How can a small protein hold on to a surface where nonpolar side chains lie among charged ones? Covering carbon releases ordered water, but covering a charge or a backbone polar group costs energy unless the binder supplies a partner. This site on a BMC domain-containing protein from Bacillota, formed by helices, a strand and a loop, poses that problem to a 64-residue minibinder.

Target sequence: MKSIGFVELNSIAKGVEVADQMLKTANVELIFSTATCPGKYIILIHGDVTSVENSIKVAKEIGSEFIIDDLMIPNVDEQIFPALLGTTNIEQIHAIGVIESLSMASLIVAADVCIKKSDVKLLELRLGSGIGGKSYFIVTGDVAAVRASIEVGIDIIKDTGNLVYYTVIPSPHKNLKKVLL

Starting binder: SGSPVDREYYEWLLNYVRGGVEEWRRKGNREKARRLEELYREAERIETYRDFYEVYRKAKAVQR

The predicted pose of the binder on its target:
């Protein structure tokens, strides 16, 4: 099991309605259902593949023209959840890599693939942060692992036109590491 | 160079696009069904996670 479903809507009121119907349609766990900048609503569910697929179908039917994007990831890496919820438990930061994107769905895919394909830990995954509603994630690990991870992530995002910026910091200042913990 | 797509992403994509072809045939929308059939052939040939996401994005767009 361990699939996630994600829905992004351009209406808060419709988003609340959609979230309710997704939960009523199938046996899924609601991870979050919240407004985010700028004026969007995002919904994340967790469950088996069939339940998540059925909930996404209902979301698309009810959300109609308000659906901005949707996403399903089969067998998502477990690090995704604490990174999204801000409950990451990482004790030490080494090199860091950051990817910033305009697309929430592509960023979630990139984060999952990066942590599956490289020996890195996911520190943060933020959707719709700040002015303009940009999204980003931060990984940490050995320099070589971080560089490999970032290359994989930008390869997924770059041709969509949604890549804003990326950076790799091989040896972050100790005070920066404290803030990121 | 792109990272090779894993089996679970690959198999899920094939099933997703095939399900879309079947749905739009049943609804009588031949144009959407035909475009999804083309995307299914693309999905069979994907090699990287980048390929996966490009086909997935296109398949979502056809079905809207």
């Amino acid at each position: 099991m361990k699939s996630i479903g994600f829905v992004e809507l351009n209406s808060i009121a419709k988003g609340v309605e959609v979230a309710d119907q997704m939960l009523k349609t199938a046996n899924v766990e609601l991870i979050f259902s919240t407004a985010t900048c700028p004026g969007k609503y995002i919904i994340l569910i967790h469950g088996d593949v069939t339940s998540v697929e059925n909930s996404i179908k209902v979301a698309k039917e009810i959300g109609s023209e308000f659906i901005i994007d949707d996403l399903m990831i089969p067998n998502v890496d477990e690090q995704i959840f604490p990174a999204l919820l801000g409950t990451t438990n990482i004790e030490q930061i080494h090199a860091i890599g950051v990817i910033e994107s305009l697309s929430m769905a592509s960023l979630i895919v990139a984060a999952d693939v990066c942590i599956k394909k490289s020996d890195v830990k996911l520190l943060e995954l933020r959707l719709g942060s700040g002015i303009g509603g940009k999204s980003y994630f931060i990984v940490t690990g050995d320099v070589a692992a971080v560089r490999a991870s970032i290359e994989v992530g930008i390869d997924i995002i770059k041709d969509t036109g949604n890549l804003v910026y990326y950076t790799v910091i091989p040896s972050p200042h100790k005070n920066l590491k404290k803030v990121l913990l | 160079s792109g990272s090779p797509v894993d089996r679970e992403y690959y198999e899920w994509l094939l099933n997703y696009v095939r399900g879309g072809v079947e749905e739009w045939r049943r609804k009588g929308n031949r144009e959407k069904a035909r475009r999804l059939e083309e995307l299914y052939r693309e999905a069979e040939r994907i090699e990287t996670y980048r390929d996966f996401y490009e086909v997935y994005r296109k398949a979502k767009a056809v079905q809207r």

All structures and binding effects here are computed, not measured at the bench.

At the start, the binder's first helix lies against the target's Met72, Pro74 and Asn75, while its third helix runs from the target's helices to the strand around Leu71. Each round makes one or two swaps in the parent, the best binder so far.

## Round 1: positions 56 and 64

Provided p.Tyr56Leu + p.Arg64Lys is present, the binder's hold is predicted to loosen. In the parent, Tyr56 rests on target Leu71 and hydrogen-bonds to the Met72 backbone, while Arg64 bonds to the backbone of target Ile68. Leucine has no hydroxyl and lysine has less reach, so either could weaken contact with the strand, but the variant cannot be placed reliably.

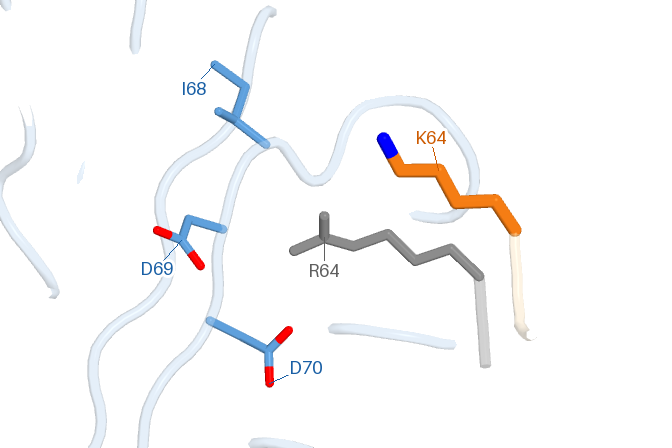
Swap p.Arg64Lys near target Ile68, Asp69 and Asp70, with the old side chain gray, the new one orange and target residues blue. In every panel, a dashed line is a polar contact in that particular model; some don't hold up in repeat predictions, and the text doesn't count them.

## Round 2: position 3

Predicted binding after p.Ser3Leu is far better than that of the parent. Serine, in the binder's opening loop, touches target Val152; leucine instead lies against Val113, Lys116 and Lys117. Lysine has a long hydrocarbon stem, so these three plausibly form a nonpolar seat. Binder Tyr9 also gains contacts with target Pro74 and Asn75, while binder Tyr49 leaves target Lys117 and Ile156. This variant becomes the parent.

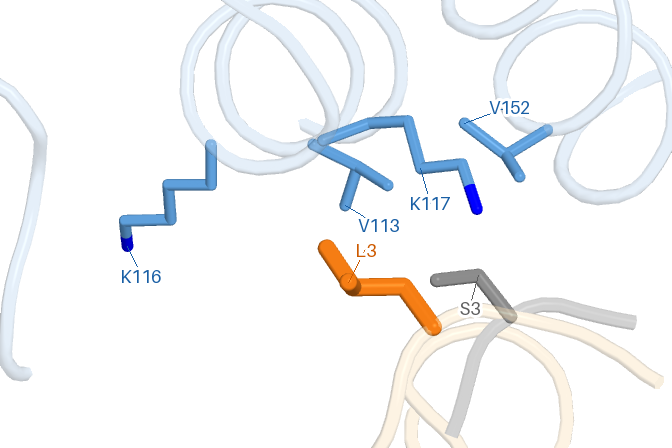
Swap p.Ser3Leu with target Val113, Lys116, Lys117 and Val152.

## Round 3: positions 12 and 53

If p.Trp12Phe + p.Tyr53Phe is tested, it is expected to come out far behind the parent. Both positions stay aromatic, but each gives up a hydrogen bond: binder Trp12 to target Glu53, and binder Tyr53 to the backbone of target Ser106. The new Phe53 also loses target Ile156, and the binder's Leu3 shifts from its seat. This round alone cannot separate the two swaps.

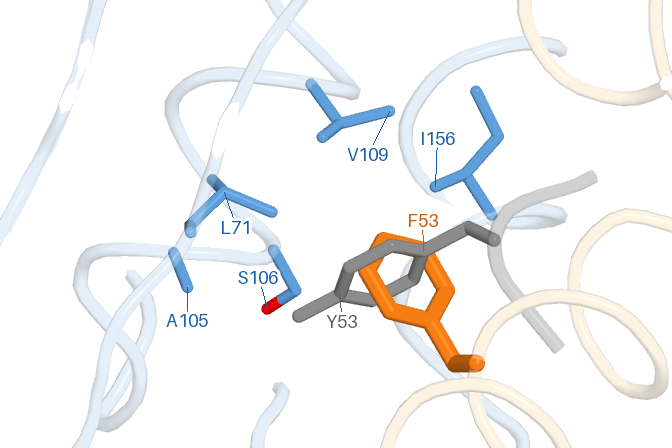
Swap p.Tyr53Phe with target Leu71, Ala105, Ser106, Val109 and Ile156.

## Round 4: position 12

Variant p.Trp12Phe is predicted to be affinity-preserving. Phenylalanine in the first helix still covers target Met72 and Pro74, so the lost bond to target Glu53 appears dispensable. By inference, the previous loss comes from removing the hydroxyl of binder Tyr53, alone or in combination. The parent keeps Trp12.

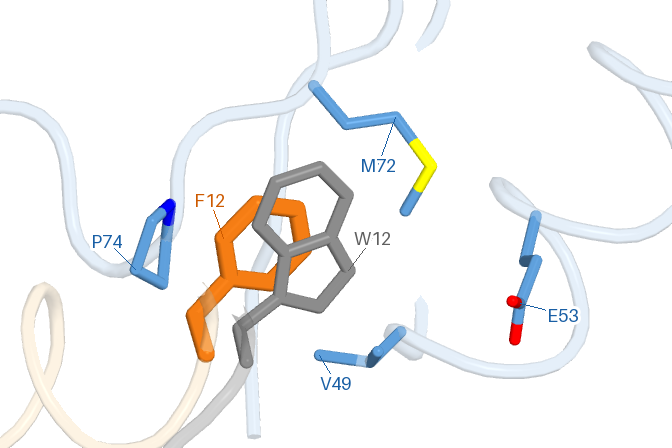
Swap p.Trp12Phe with target Val49, Glu53, Met72 and Pro74.

## Round 5: positions 8 and 56

From what the model says, p.Glu8Arg + p.Tyr56Gly likely diminishes binding greatly. Arginine reverses the charge of a residue that hydrogen-bonds to target Asn75. Glycine removes the ring lying on target Leu71 and may also destabilize the third helix. No dependable bound arrangement emerges, so these explanations remain conjecture.

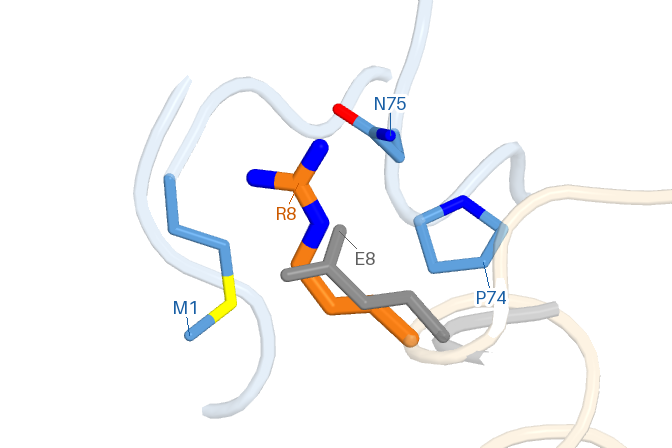
Swap p.Glu8Arg, laid onto the parent's pose, with target Met1, Pro74 and Asn75.

## Round 6: position 8

With p.Glu8Met present, the binder's modelled hold tightens. Glutamate in the first helix hydrogen-bonds to target Asn75; methionine gives up that bond, stays against Asn75 and reaches target Met1. A flexible nonpolar chain probably costs less to draw out of water than a carboxylate. Met8 is carried forward.

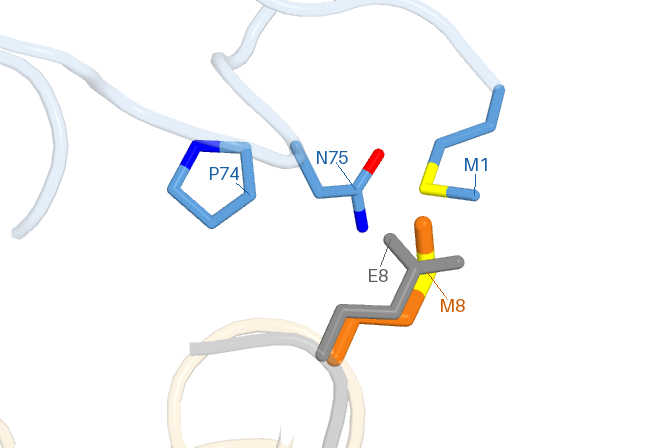
Swap p.Glu8Met with target Met1, Pro74 and Asn75.

## Round 7: position 50

Computed binding after p.Arg50Val is on par with that of the parent. This third-helix position trades a salt bridge with target Asp159 for contact with Asp155 and Ile156. Exposed salt bridges compete with water, so modest packing may be a fair exchange. Arg50 stays.

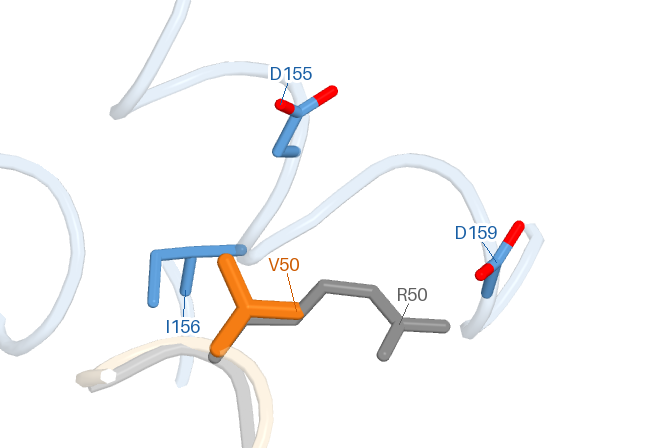
Swap p.Arg50Val with target Asp155, Ile156 and Asp159.

## Round 8: positions 6 and 64

If tested, p.Asp6Thr + p.Arg64Ala is predicted to fall far behind the parent. Both residues sit in binder loops, Asp6 just brushing target Asn75 and Arg64 grazing target Ile67, Ile68 and Asp69. The variant's placement is uncertain, and such light contacts do not explain so large a loss.

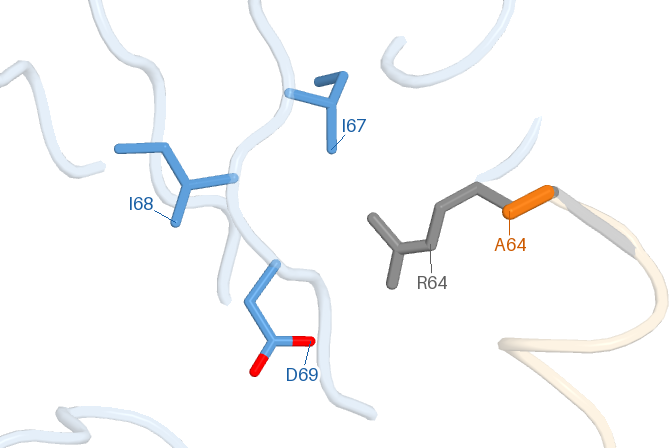
Swap p.Arg64Ala, laid onto the parent's pose, with target Ile67, Ile68 and Asp69.

## Round 9: position 8

Variant p.Met8Asn is modelled as strongly affinity-lowering. Asparagine still meets target Met1 and Asn75, but neighbouring binder Tyr9 loses its bond to the Asn75 backbone. Polarity alone is an incomplete explanation, since glutamate carries a smaller penalty. The longer chains of methionine and glutamate may fit this spot better.

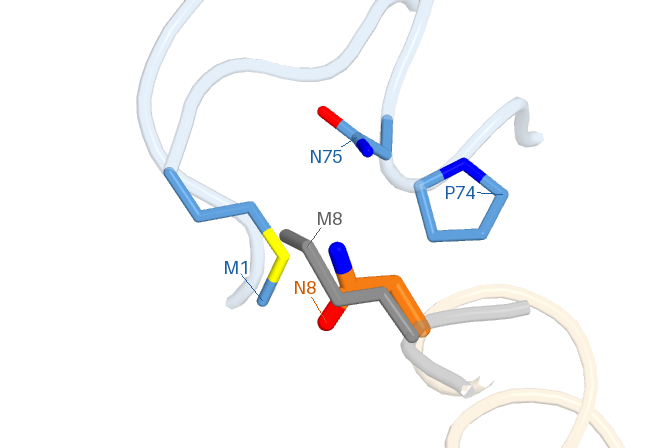
Swap p.Met8Asn with target Met1, Pro74 and Asn75.

## Round 10: position 57

According to the model, p.Arg57Leu likely weakens binding sharply. The parent's Arg57, in the third helix, leans on target Thr160, and leucine is shorter, branched and uncharged. The variant finds no convincing position on the target, so the cause is unclear.

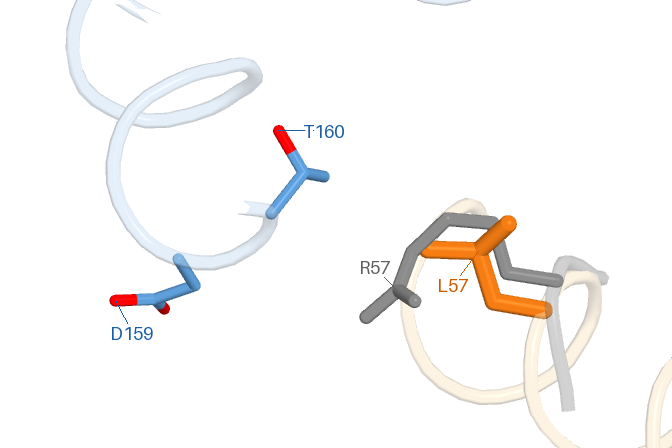
Swap p.Arg57Leu with target Asp159 and Thr160.

## Round 11: position 9

Provided p.Tyr9Trp is present, the hold is expected to loosen greatly. From the first helix, Tyr9 lies along target Ile73, Pro74 and Asn75 and hydrogen-bonds to Asp112, Lys116 and the Asn75 backbone. Tryptophan keeps the backbone bond and adds target Val109, but loses both charged partners. A hydroxyl can donate and accept hydrogen bonds, whereas the indole nitrogen only donates, which may explain the preference.

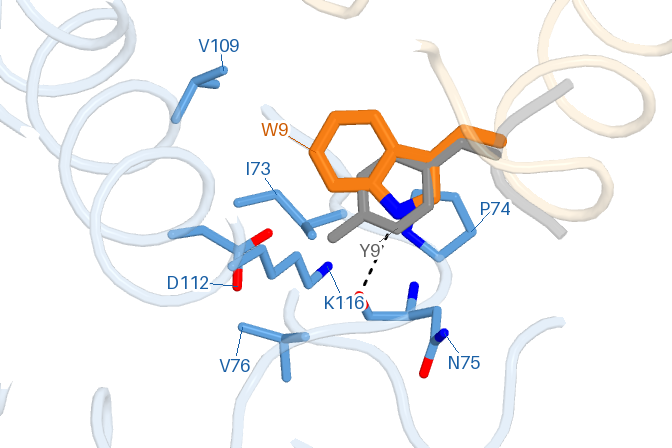
Swap p.Tyr9Trp with target Ile73, Pro74, Asn75, Val109, Asp112 and Lys116.

## Round 12: positions 12 and 53

Predicted binding after p.Trp12Tyr + p.Tyr53Ser is far worse than that of the parent. Binder Tyr53 contacts target Ser106, Val109, Ile156 and Thr160, and serine is probably too short to fill that space or reach the Ser106 backbone. Since position 12 tolerates a smaller ring over target Met72 and Pro74, serine is the likelier cause, though it is not tested alone and the modelled complex is unreliable.

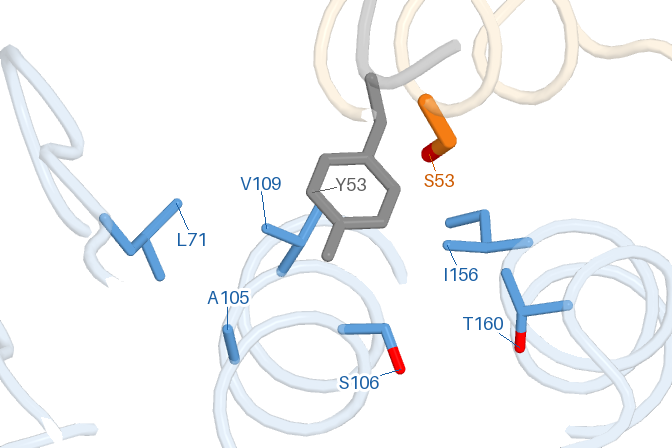
Swap p.Tyr53Ser with target Ser106, Val109, Ile156 and Thr160.

## Round 13: positions 8 and 50

If p.Met8Glu + p.Arg50Leu is tested, it is expected to come out level with the parent. Glutamate recovers its bond to target Asn75 and loses Met1, while leucine exchanges the bridge to target Asp159 for contact with Asp155 and Ile156. Given round 6, leucine may be offsetting a loss at position 8, but no variant isolates it. Neither swap is kept.

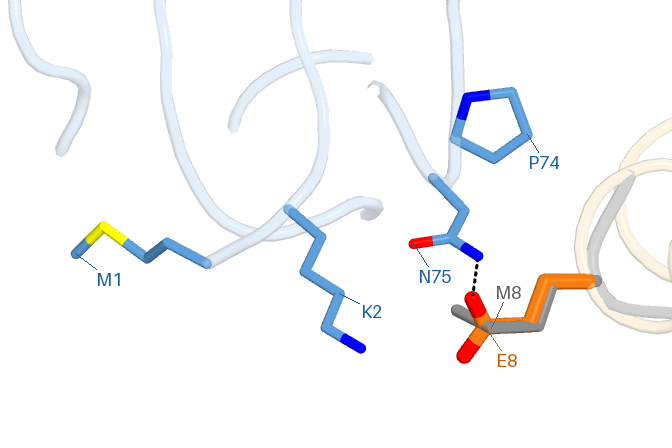
Swap p.Met8Glu with target Met1, Lys2, Pro74 and Asn75.

## Round 14: positions 52 and 54

Variant p.Phe52Trp + p.Glu54Arg is predicted to be affinity-enhancing. Neither original third-helix residue touches the target consistently. Tryptophan now skims target Met72, Pro74 and Val109, and arginine just reaches target Asp159. A larger ring may fill spare room, and a positive charge should suit an acidic neighbour, but the contacts are faint and the credit cannot be divided. Both swaps enter the parent.

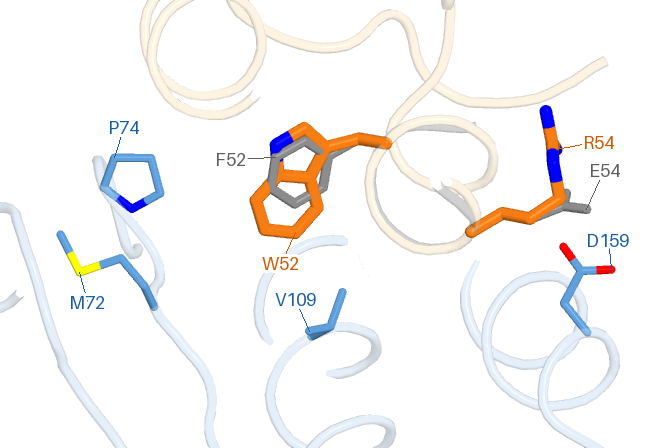
Swaps p.Phe52Trp + p.Glu54Arg with target Met72, Pro74, Val109 and Asp159.

## Round 15: position 6

From what the model says, p.Asp6Arg likely has little effect on binding. In this parent, the loop aspartate hydrogen-bonds to target Asn75; arginine lies against target Lys116 instead. Added packing, and a new salt bridge from binder Arg50 to target Asp155, may balance the lost bond and the repulsion between like charges. Asp6 stays.

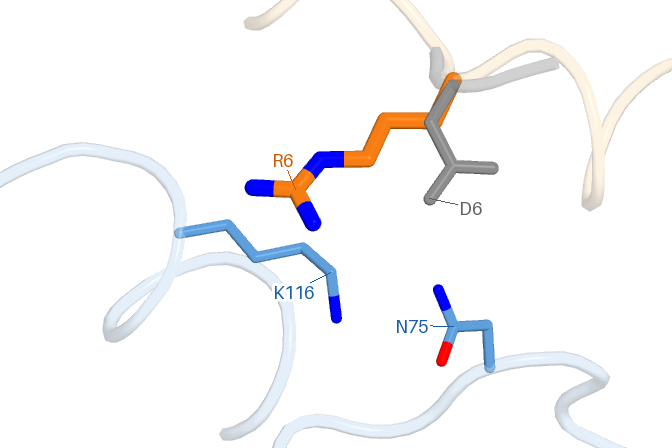
Swap p.Asp6Arg with target Asn75 and Lys116.

## Round 16: position 47

With p.Glu47Lys present, the binder's grip is predicted to hold. Neither side chain at this loop position makes lasting contact with the target, which is presumably why reversing the charge matters little. The parent is unchanged.

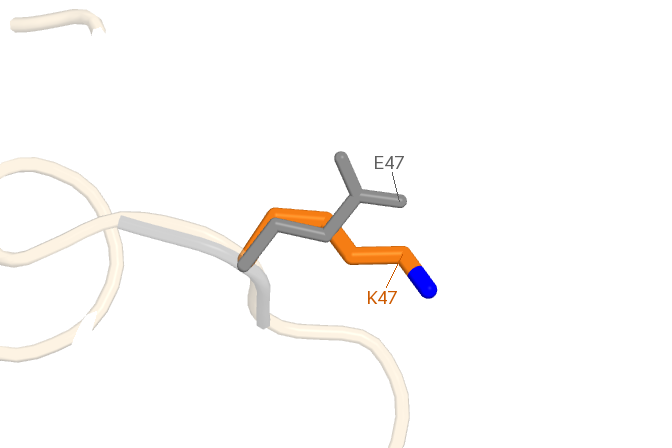
Swap p.Glu47Lys, with no target residue near enough to draw.

## Round 17: position 56

Modelled binding after p.Tyr56Leu is worse than that of the parent. Leucine only grazes target Leu71 and cannot make tyrosine's bond to the Met72 backbone. With this swap from round 1 now isolated, the strand appears to favor a long ring with a polar tip over a purely nonpolar chain. Tyr56 stays.

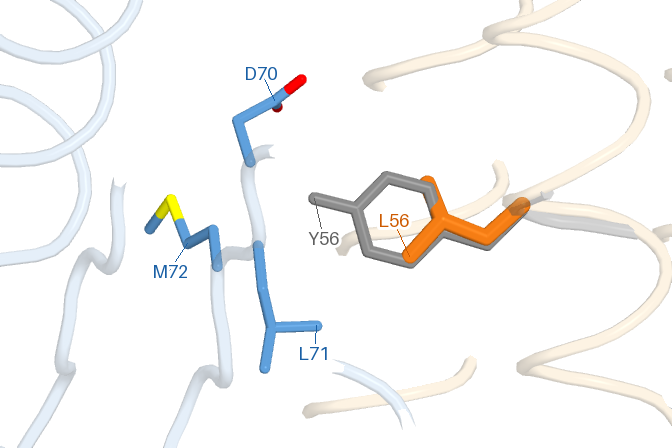
Swap p.Tyr56Leu with target Asp70, Leu71 and Met72.

## Round 18: position 57

If p.Arg57Leu is tested on this parent, the two are predicted to come out level. Leucine makes only glancing contact with target Thr160, which binder Tyr53 also ceases to touch. The contrast with round 10 suggests that the binder's Trp52, Arg54 or both make Arg57 less necessary, perhaps because Arg54 supplies positive charge near target Asp159. The swap is not kept.

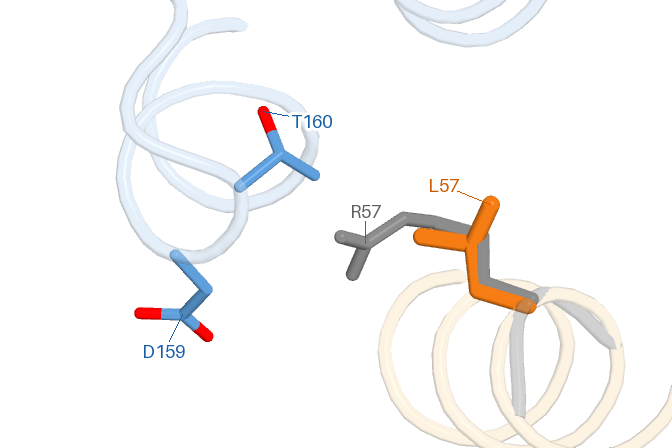
Swap p.Arg57Leu beside target Asp159 and Thr160.

## What the target wants

The best design of the series carries p.Ser3Leu + p.Glu8Met + p.Phe52Trp + p.Glu54Arg. It is predicted to bind far better than the start, and its interface is modelled with confidence.

Final binder: SGLPVDRMYYEWLLNYVRGGVEEWRRKGNREKARRLEELYREAERIETYRDWYRVYRKAKAVQR

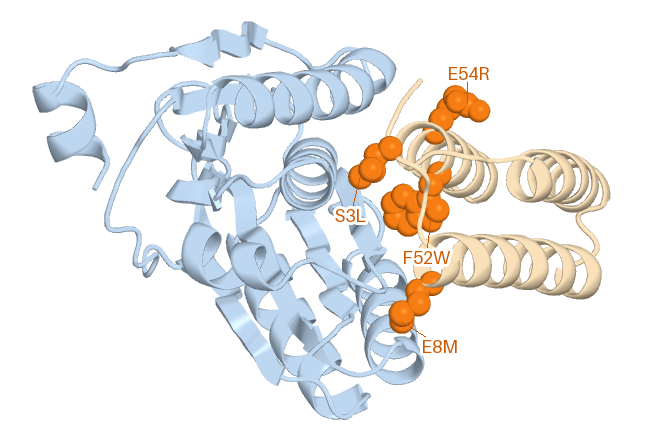
The final complex, with the target pale blue, the binder pale orange and side chains that differ from the start as orange spheres.

The predictions favor binder tyrosines that pack and hydrogen-bond at once: Tyr9 between the target's Asn75 loop and its Asp112 and Lys116, Tyr53 at target Ser106, and Tyr56 along the target's strand. They also favor leucine at binder position 3, against target Val113 and the nearby lysine stems, methionine at position 8, and Trp52 together with Arg54. Binder Lys60 keeps a salt bridge to target Asp69, though no swap tests it.

Binder position 12 accepts tryptophan or phenylalanine, position 50 accepts a salt bridge or nonpolar packing, and positions 6 and 47 tolerate charge reversal. The predictions argue against replacing the three tyrosines, placing asparagine at position 8, or combining Thr6 with Ala64. They also caution against replacing Arg57 with leucine unless Trp52 and Arg54 are present.